A binder for this site on a dihydrofolate reductase family protein from Propionibacteriales faces a chemically mixed surface. The helices carry acidic side chains beside valines and leucines, while the loops present histidine, tryptophan and exposed peptide backbone. The problem is to cover the nonpolar parts without leaving the polar groups stripped of water and unpaired.

Target sequence: MSRVIGDITISLDGFVDGTGDGVEALHAWALASDDPVDAAELATVATAGAVVMGRGTFDVVDGPHGWQDGLGYGAREDARPPFFVVTREAPASVRLAATHDVSFVTGGPAAAVAAARRAADGADVYVMGGGATVGSFLAARLLDVLQLHVAPQVLGSGTRLFTGSAHRLVQRDVRVSRAAAHLTYEVLTPAP

Starting minibinder, 89 residues: SERFSKKDADSLLDFLEMIAKKFKENPASFPIALEFFAMRMAKAKEKGVPEADFLKLIAVLADFIAKNGDVKDLIEKMRGLLEKILANL

Computed backbone of the complex, before any changes:
């Protein structure tokens, strides 16, 4: 059965977003780093069998300045894995529909995971785009793995990844660069 | 809400140079780079930059990608467009 992996970049103090350019700076490991550790972490998401994305991030990449032909998840020309957008209502217009394998799931996070697992056909499902989405899937106990990219920043305020639910974790891997600590946690099922 | 400023334009140029250099080193970075570019464009629109001006910026960036262009040439073209945007706000 496919694992469901929440993959997200986070500040040291637990924020996935902040004021100003904070979220962009958190992503230096992906956008600016020449460290092979960071390159390997970026490449790992390419092994996804399916991607689950929140509506906010979808609206960004579907905007006129976002993904283009052959770029991004679901790009048909490049045979990239399909992506599923969790939303209360499907958008009226979808720029990427002509060039990308995108589906909209209005039945909630569990329905999105079920659809993505079917499409992934044994490969892993990545839940990403952005912290509110990953956090809600964690709180709903839909993640098997939490993959964190911890930037060396303290933001002090912003959107928290962790919003009050308690989880037991098993540390499976730690890889470190100057730009991030990449942490792999298995998320344990609550004890009865 | 504040208007698009010279500080905003300079920050955008720094960002464009960063992602253009990364594109030359590792094109696999560009799906995520374009996500952040799109976010910056949405913020600039909120600060009053007309859509027509952004279409010019995107056309220059798309040409750079398609032709595997020169970073310095990209930045000089972008600087010129941004100076015109600032002059018209």
């Amino acid at each position: 059965m496919s694992r469901v992996i929440g993959d997200i970049t986070i500040s040291l103090d637990g924020f996935v977003d902040g004021t100003g350019d904070g979220v962009e700076a958190l992503h230096a490991w992906a956008l600016a780093s020449d460290d092979p550790v960071d390159a390997a972490e970026l490449a790992t998401v390419a092994t996804a069998g399916a991607v689950v994305m929140g509506r906010g991030t979808f609206d960004v990449v579907d905007g006129p300045h976002g993904w283009q032909d052959g770029l991004g998840y679901g790009a048909r020309e490049d045979a990239r894995p399909p992506f599923f957008v969790v939303t209360r209502e499907a958008p009226a217009s979808v720029r990427l529909a002509a060039t990308h394998d995108v589906s909209f799931v209005t039945g909630g996070p569990a329905a999105a995971v079920a659809a993505a697992r079917r499409a992934a056909d044994g490969a892993d499902v990545y839940v990403m785009g952005g912290g509110a989405t990953v956090g809600s899937f964690l709180a709903a106990r839909l993640l098997d793995v939490l993959q964190l990219h911890v930037a060396p920043q303290v933001l002090g305020s912003g959107t928290r990844l962790f919003t009050g639910s308690a989880h037991r974790l098993v540390q499976r891997d730690v890889r470190v660069s100057r730009a991030a600590a990449h942490l792999t946690y298995e998320v344990l099922t609550p004890a009865p | 809400s504040e208007r698009f400023s010279k500080k905003d334009a300079d920050s955008l140029l720094d960002f464009l140079e960063m992602i253009a250099k990364k594109f030359k080193e590792n094109p696999a970075s560009f799906p995520i780079a374009l996500e952040f570019f799109a976010m910056r464009m949405a913020k600039a629109k909120e600060k009053g930059v007309p859509e027509a001006d952004f279409l010019k910026l995107i056309a220059v960036l798309a040409d750079f990608i398609a032709k595997n262009g020169d970073v310095k040439d990209l930045i000089e073209k972008m600087r010129g467009l941004l100076e015109k945007i600032l002059a018209n706000l």

All structures and binding changes here are computational predictions, not experimental observations. Each variant is made from the incumbent, the best design so far, and compared with it.

Note re E51K: it greatly weakens predicted affinity for the target. Glu51, on binder helix 3, only grazes target Pro64 and His65, and with lysine there the binder cannot be placed reliably. Charge reversal near the histidine may be unfavorable, but so faint a contact does not explain so large a loss.

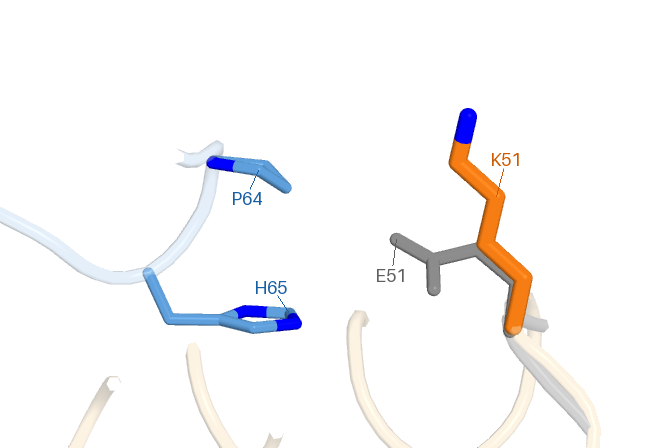
E51K laid onto the incumbent's pose near target Pro64 and His65, with the old side chain gray, the new one orange and target residues blue. Only one of the repeated predictions is pictured each time, with dashes for its possible hydrogen bonds; only those that persist from model to model count as bonds in the text.

Consider F15H, which is predicted to make binding much worse. Phe15, on binder helix 1, rests against target Glu24, whereas the variant has no dependable binding geometry. Histidine keeps a flat ring but is smaller and more polar, so it probably makes a poorer cover for the glutamate's methylene groups.

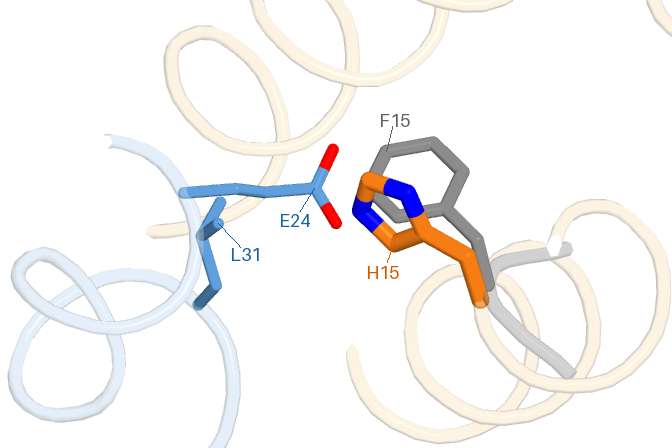
F15H laid onto the incumbent's pose, with target Glu24 and Leu31.

Computed affinity for the target after R40K: sharply reduced. Arg40, on binder helix 2, forms a salt bridge with target Glu24. Lysine retains the charge, yet the complex becomes uncertain. This suggests that the bridge depends on arginine's reach or on its guanidinium group, which can donate hydrogen bonds to both oxygens of a carboxylate.

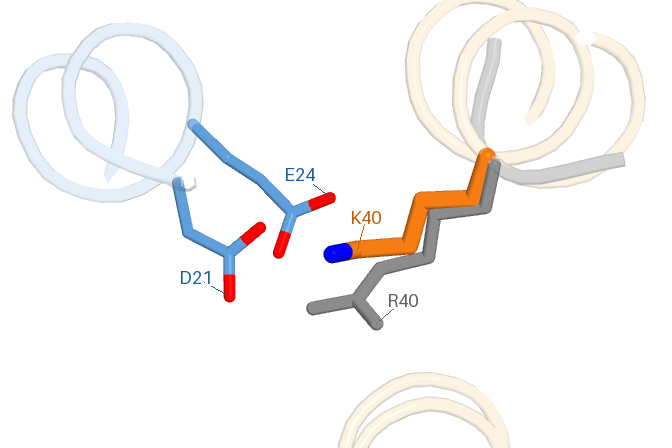
R40K superposed on the incumbent's pose, with target Asp21 and Glu24.

In the event of P31W, affinity for the target is predicted to fall steeply. Pro31, on binder helix 2, lies against target Gly72 and makes a backbone hydrogen bond to target Trp67. No convincing complex emerges with tryptophan. A backbone bond requires close approach, which a compact proline allows and a bulky indole plausibly obstructs.

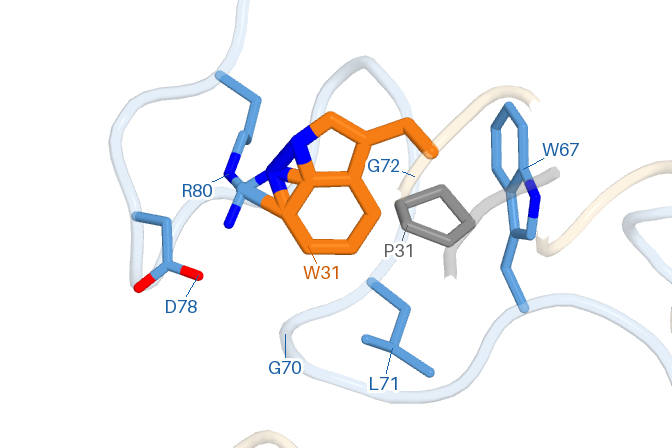
P31W with nearby target residues, including Trp67, Leu71 and Gly72.

M41Q is expected to weaken binding severely. Met41, on binder helix 2, leans on target His65, and the variant's placement is unresolved. Glutamine is of similar length, so the likelier cause is polarity: an amide costs more to remove from water than a thioether does.

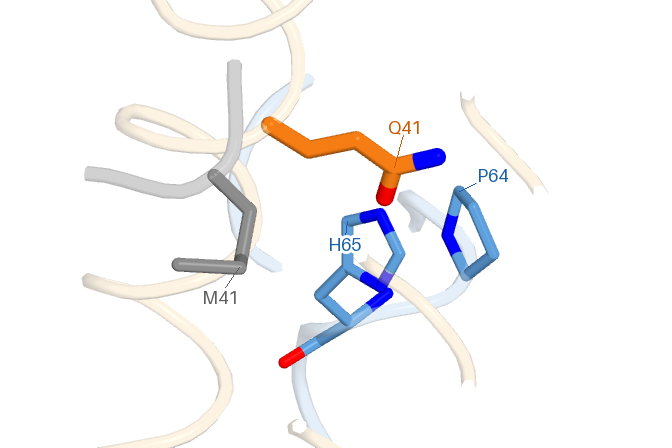
M41Q laid onto the incumbent's pose, with target Pro64 and His65.

Note re I32V: modelled affinity for the target drops a long way. Ile32, on binder helix 2, touches target Leu31, while the valine variant finds no reliable fit. Removing one carbon may loosen this nonpolar contact, although that alone hardly accounts for the size of the effect.

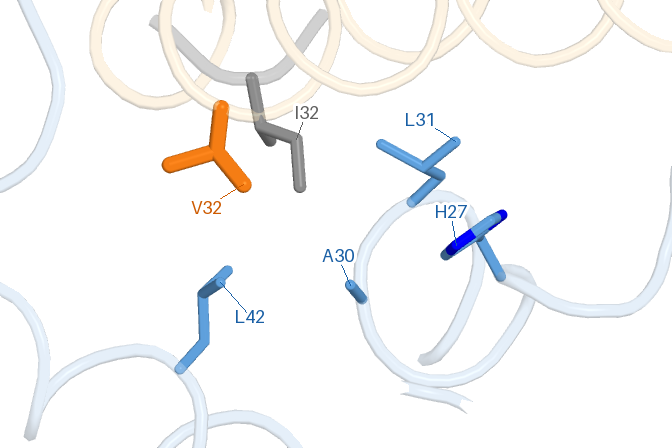
I32V with target His27, Ala30, Leu31 and Leu42.

Consider R40Y, which is computed to worsen binding greatly. Tyrosine cannot replace the salt bridge from binder Arg40 to target Glu24, and the binder's position is again in doubt. Taken with the lysine result, this implies that both the charge and the shape of arginine matter. The starting design is still the incumbent.

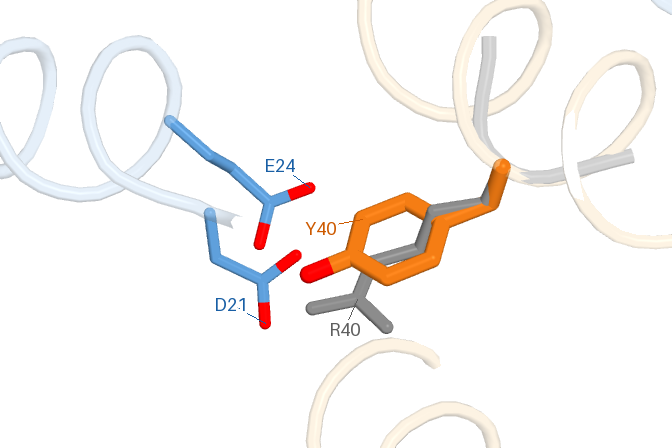
R40Y superposed on the incumbent's pose, with target Asp21 and Glu24.

Predicted affinity for the target after E35Y: greatly improved. Glu35, on binder helix 2, meets only target Val61, whereas tyrosine spreads across target Thr57, Val60 and Val61. This helical patch is rich in methyl groups and offers a carboxylate no countercharge. An aromatic ring probably buries more of it at a lower cost in desolvation. The E35Y variant becomes the incumbent.

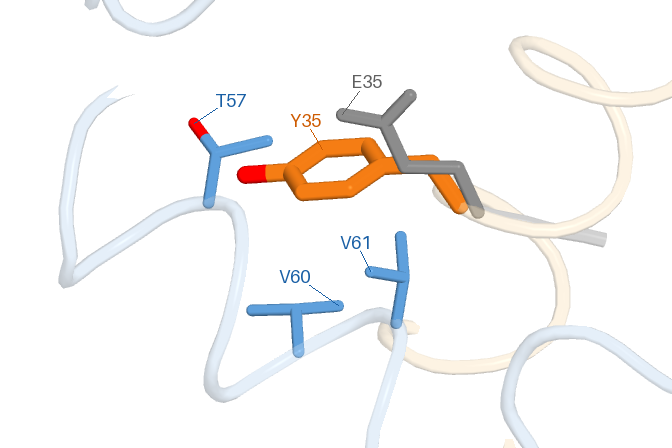
E35Y with target Thr57, Val60 and Val61.

In the event of I65F together with V71P, affinity for the target is expected to decrease. Binder position 65, on helix 3, contacts target Leu71 as either isoleucine or phenylalanine. Binder position 71, on helix 4, has no persistent target contact before or after. The larger ring gains no new partner, and proline may disturb its helix, but the two effects cannot be separated. Neither substitution is kept.

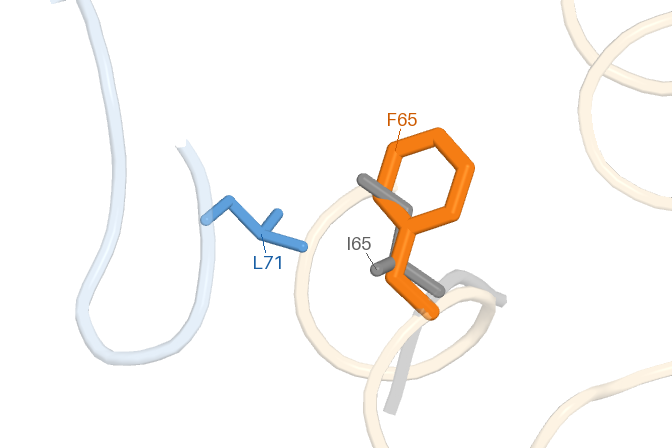
I65F with target Leu71.

F37D is expected to weaken binding drastically. Phe37, on binder helix 2, only brushes target His65, yet the aspartate variant has no well-defined bound arrangement. That contact explains little. One possibility is that the ring supports the binder's own helical packing, where a short, charged side chain would fit badly.

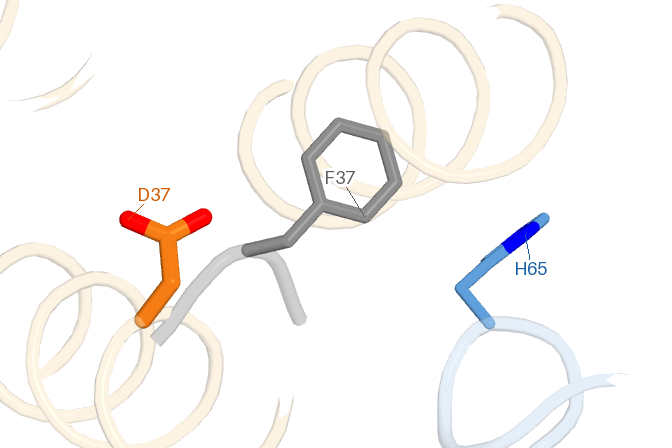
F37D with target His65.

Note re K22Q: it improves predicted affinity for the target. Lys22, on binder helix 1, touches target Leu31 and hydrogen-bonds to the backbone of target Ser33. Glutamine preserves both interactions, adding a hydrogen bond to the backbone of target Ala30 and contact with target Ala32. A neutral amide, able to donate and accept, seems well matched to the peptide groups exposed where a helix turns into a loop. K22Q joins E35Y in the incumbent.

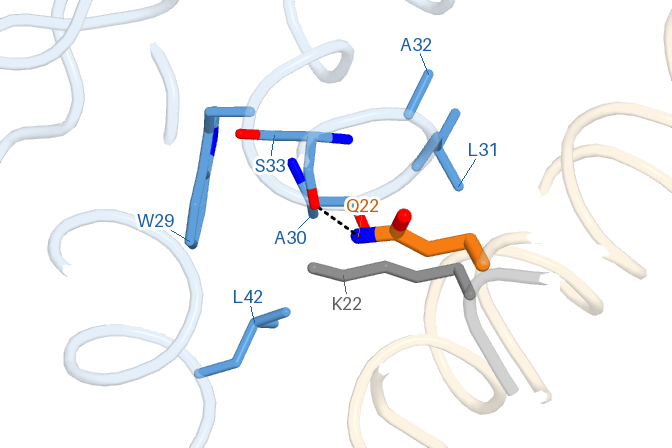
K22Q with nearby target residues, including Ala30, Leu31, Ala32 and Ser33.

Consider F36T with A38Y, a pair predicted to make binding far worse. On binder helix 2, Phe36 covers target Val23, Glu24 and His27, and Ala38 sits against target His65. The double variant cannot be positioned with any certainty. Threonine may leave the first patch uncovered, while tyrosine may crowd the histidine; either or both could be responsible. The incumbent stands.

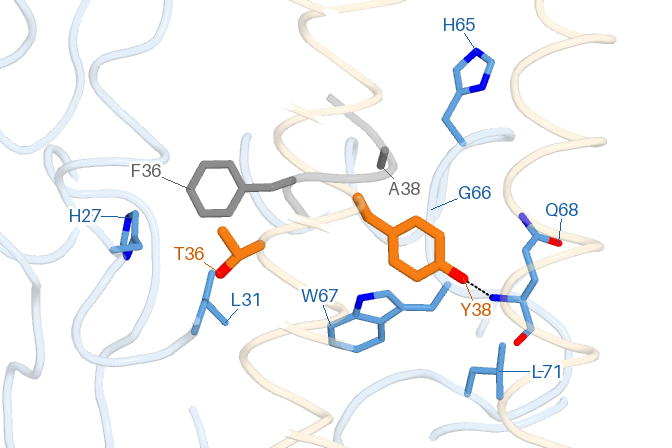
F36T and A38Y with nearby target residues, including His27, Leu31, His65 and Trp67.

Modelled affinity for the target after Y35V: reduced. Where binder Tyr35 lies across target Thr57, Val60 and Val61, valine merely skims target Val60, Val61 and Trp67. Binder Ile32 also loses contact with target His27, and binder Met39 with target Val60. With glutamate and valine both ranking below tyrosine, the position appears to need a broad, far-reaching surface as well as nonpolar character. Tyrosine stays.

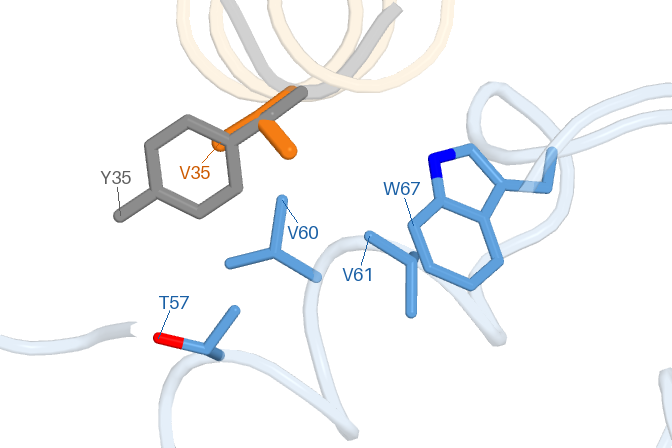
Y35V with target Thr57, Val60, Val61 and Trp67.

In the event of E25R, affinity for the target is predicted to increase. Glu25, on binder helix 1, has no lasting contact with the target, but arginine reaches target Asp34 and lies against it. No salt bridge is evident, though exchanging a negative charge for a positive one near an aspartate plausibly helps the electrostatics. E25R is carried forward.

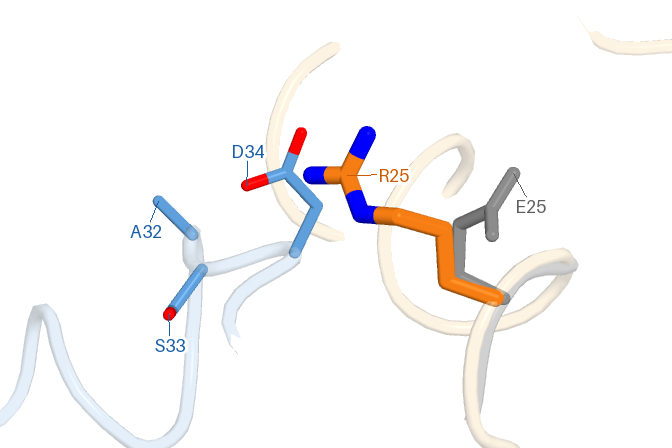
E25R with target Ala32, Ser33 and Asp34.

A38L is expected to weaken binding. Binder Ala38 touches only target His65; leucine also reaches target Val60 and Gly66, and binder Leu55 comes into contact with the histidine. Elsewhere, however, binder Pro31, Tyr35 and Met41 lose their packing against target Trp67, Val61 and His65, respectively. The larger side chain seems to act as a wedge, gaining contacts at its neighbors' expense. That reading also fits the earlier variant containing A38Y. Alanine is retained.

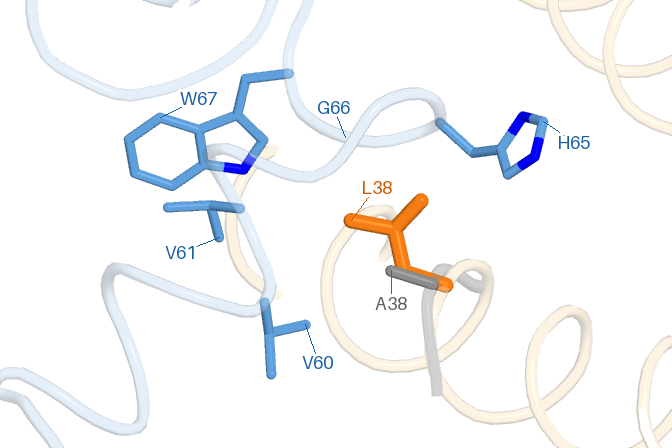
A38L with target Val60, Val61, His65, Gly66 and Trp67.

Note re L34Q with I58T: together they improve computed affinity for the target. Leu34, on binder helix 2, rests on target Trp67 and Leu71. Glutamine keeps those partners, adds contact with target Gly66, and hydrogen-bonds to the backbone of target His65 and Gly66. On binder helix 3, Ile58 lies against target His65 and Gln68, and threonine trades that packing for a hydrogen bond to the histidine.

The surroundings adjust too. Binder Phe37 and Leu55 settle against target His65, and binder Gln22 against target Ser33, while binder Ala28 and Ile65 part from target Leu42 and Leu71, respectively. Pairing the loop's polar groups probably outweighs the lost packing, although neither substitution can be credited alone. Both enter the incumbent.

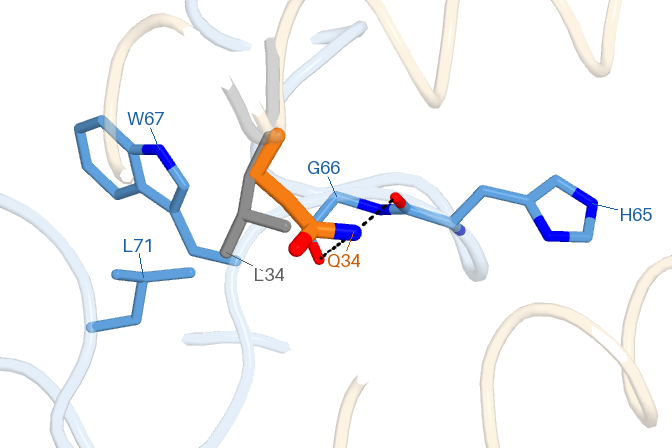
L34Q with target His65, Gly66, Trp67 and Leu71.

Consider F30Q with E51Q, a pair predicted to leave binding about the same. Binder position 30, on helix 2, touches target Leu71 with either side chain. Binder Glu51 hydrogen-bonds to target His65 in the incumbent, whereas Gln51 only grazes target Pro64. Binder Ala28 regains contact with target Leu42. The substitutions may each be mild, or their effects may cancel. Set beside E51K, this hints that position 51 tolerates losing its charge better than reversing it, though the backgrounds differ. Neither is adopted.

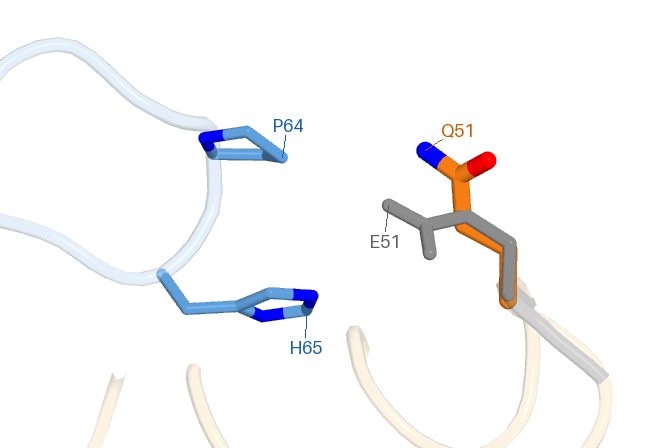
E51Q with target Pro64 and His65.

The best design of the series carries K22Q, E25R, L34Q, E35Y and I58T. It ranks far above the starting design in predicted binding, and its interface is modelled with confidence.

Final sequence: SERFSKKDADSLLDFLEMIAKQFKRNPASFPIAQYFFAMRMAKAKEKGVPEADFLKLTAVLADFIAKNGDVKDLIEKMRGLLEKILANL

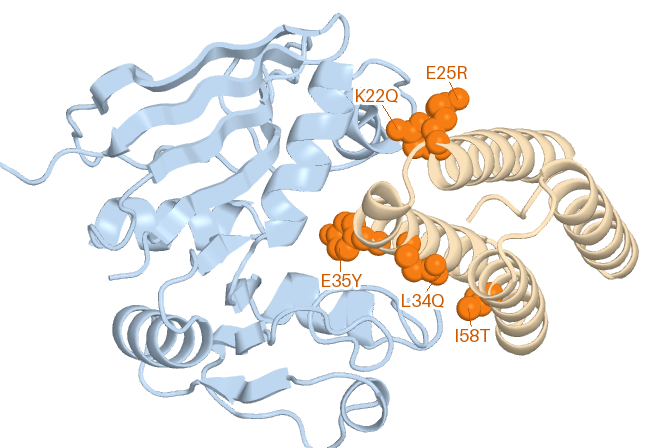
The whole final complex, with the target pale blue, the binder pale orange and the side chains that differ from the start as orange spheres.

The predictions favor an interface centered on binder helix 2. Its clearest preference is a broad aromatic side chain at position 35, where tyrosine covers target Thr57, Val60 and Val61. Binder position 40 favors arginine opposite target Glu24, with binder Phe15 and Phe36 packed against the same glutamate. Binder Lys43 adds a salt bridge to target Asp21, although no variant tests it.

At the target's loops, the predictions favor well-placed polar groups: binder Gln22 for the backbone of target Ala30 and Ser33, binder Arg25 beside target Asp34, and binder Gln34 and Thr58, judged as a pair, for target His65 and Gly66. Around that histidine they also favor keeping the binder's nonpolar Phe37 and Met41.

The changes to avoid, on these predictions, are added bulk at binder Pro31 or Ala38, smaller or more polar replacements for binder Phe15, Ile32, Phe37 and Met41, an acidic or small side chain at binder position 35, and lysine at binder position 40 or 51. Extra contacts at one position are worth having only if they outweigh what the rest of the interface gives up.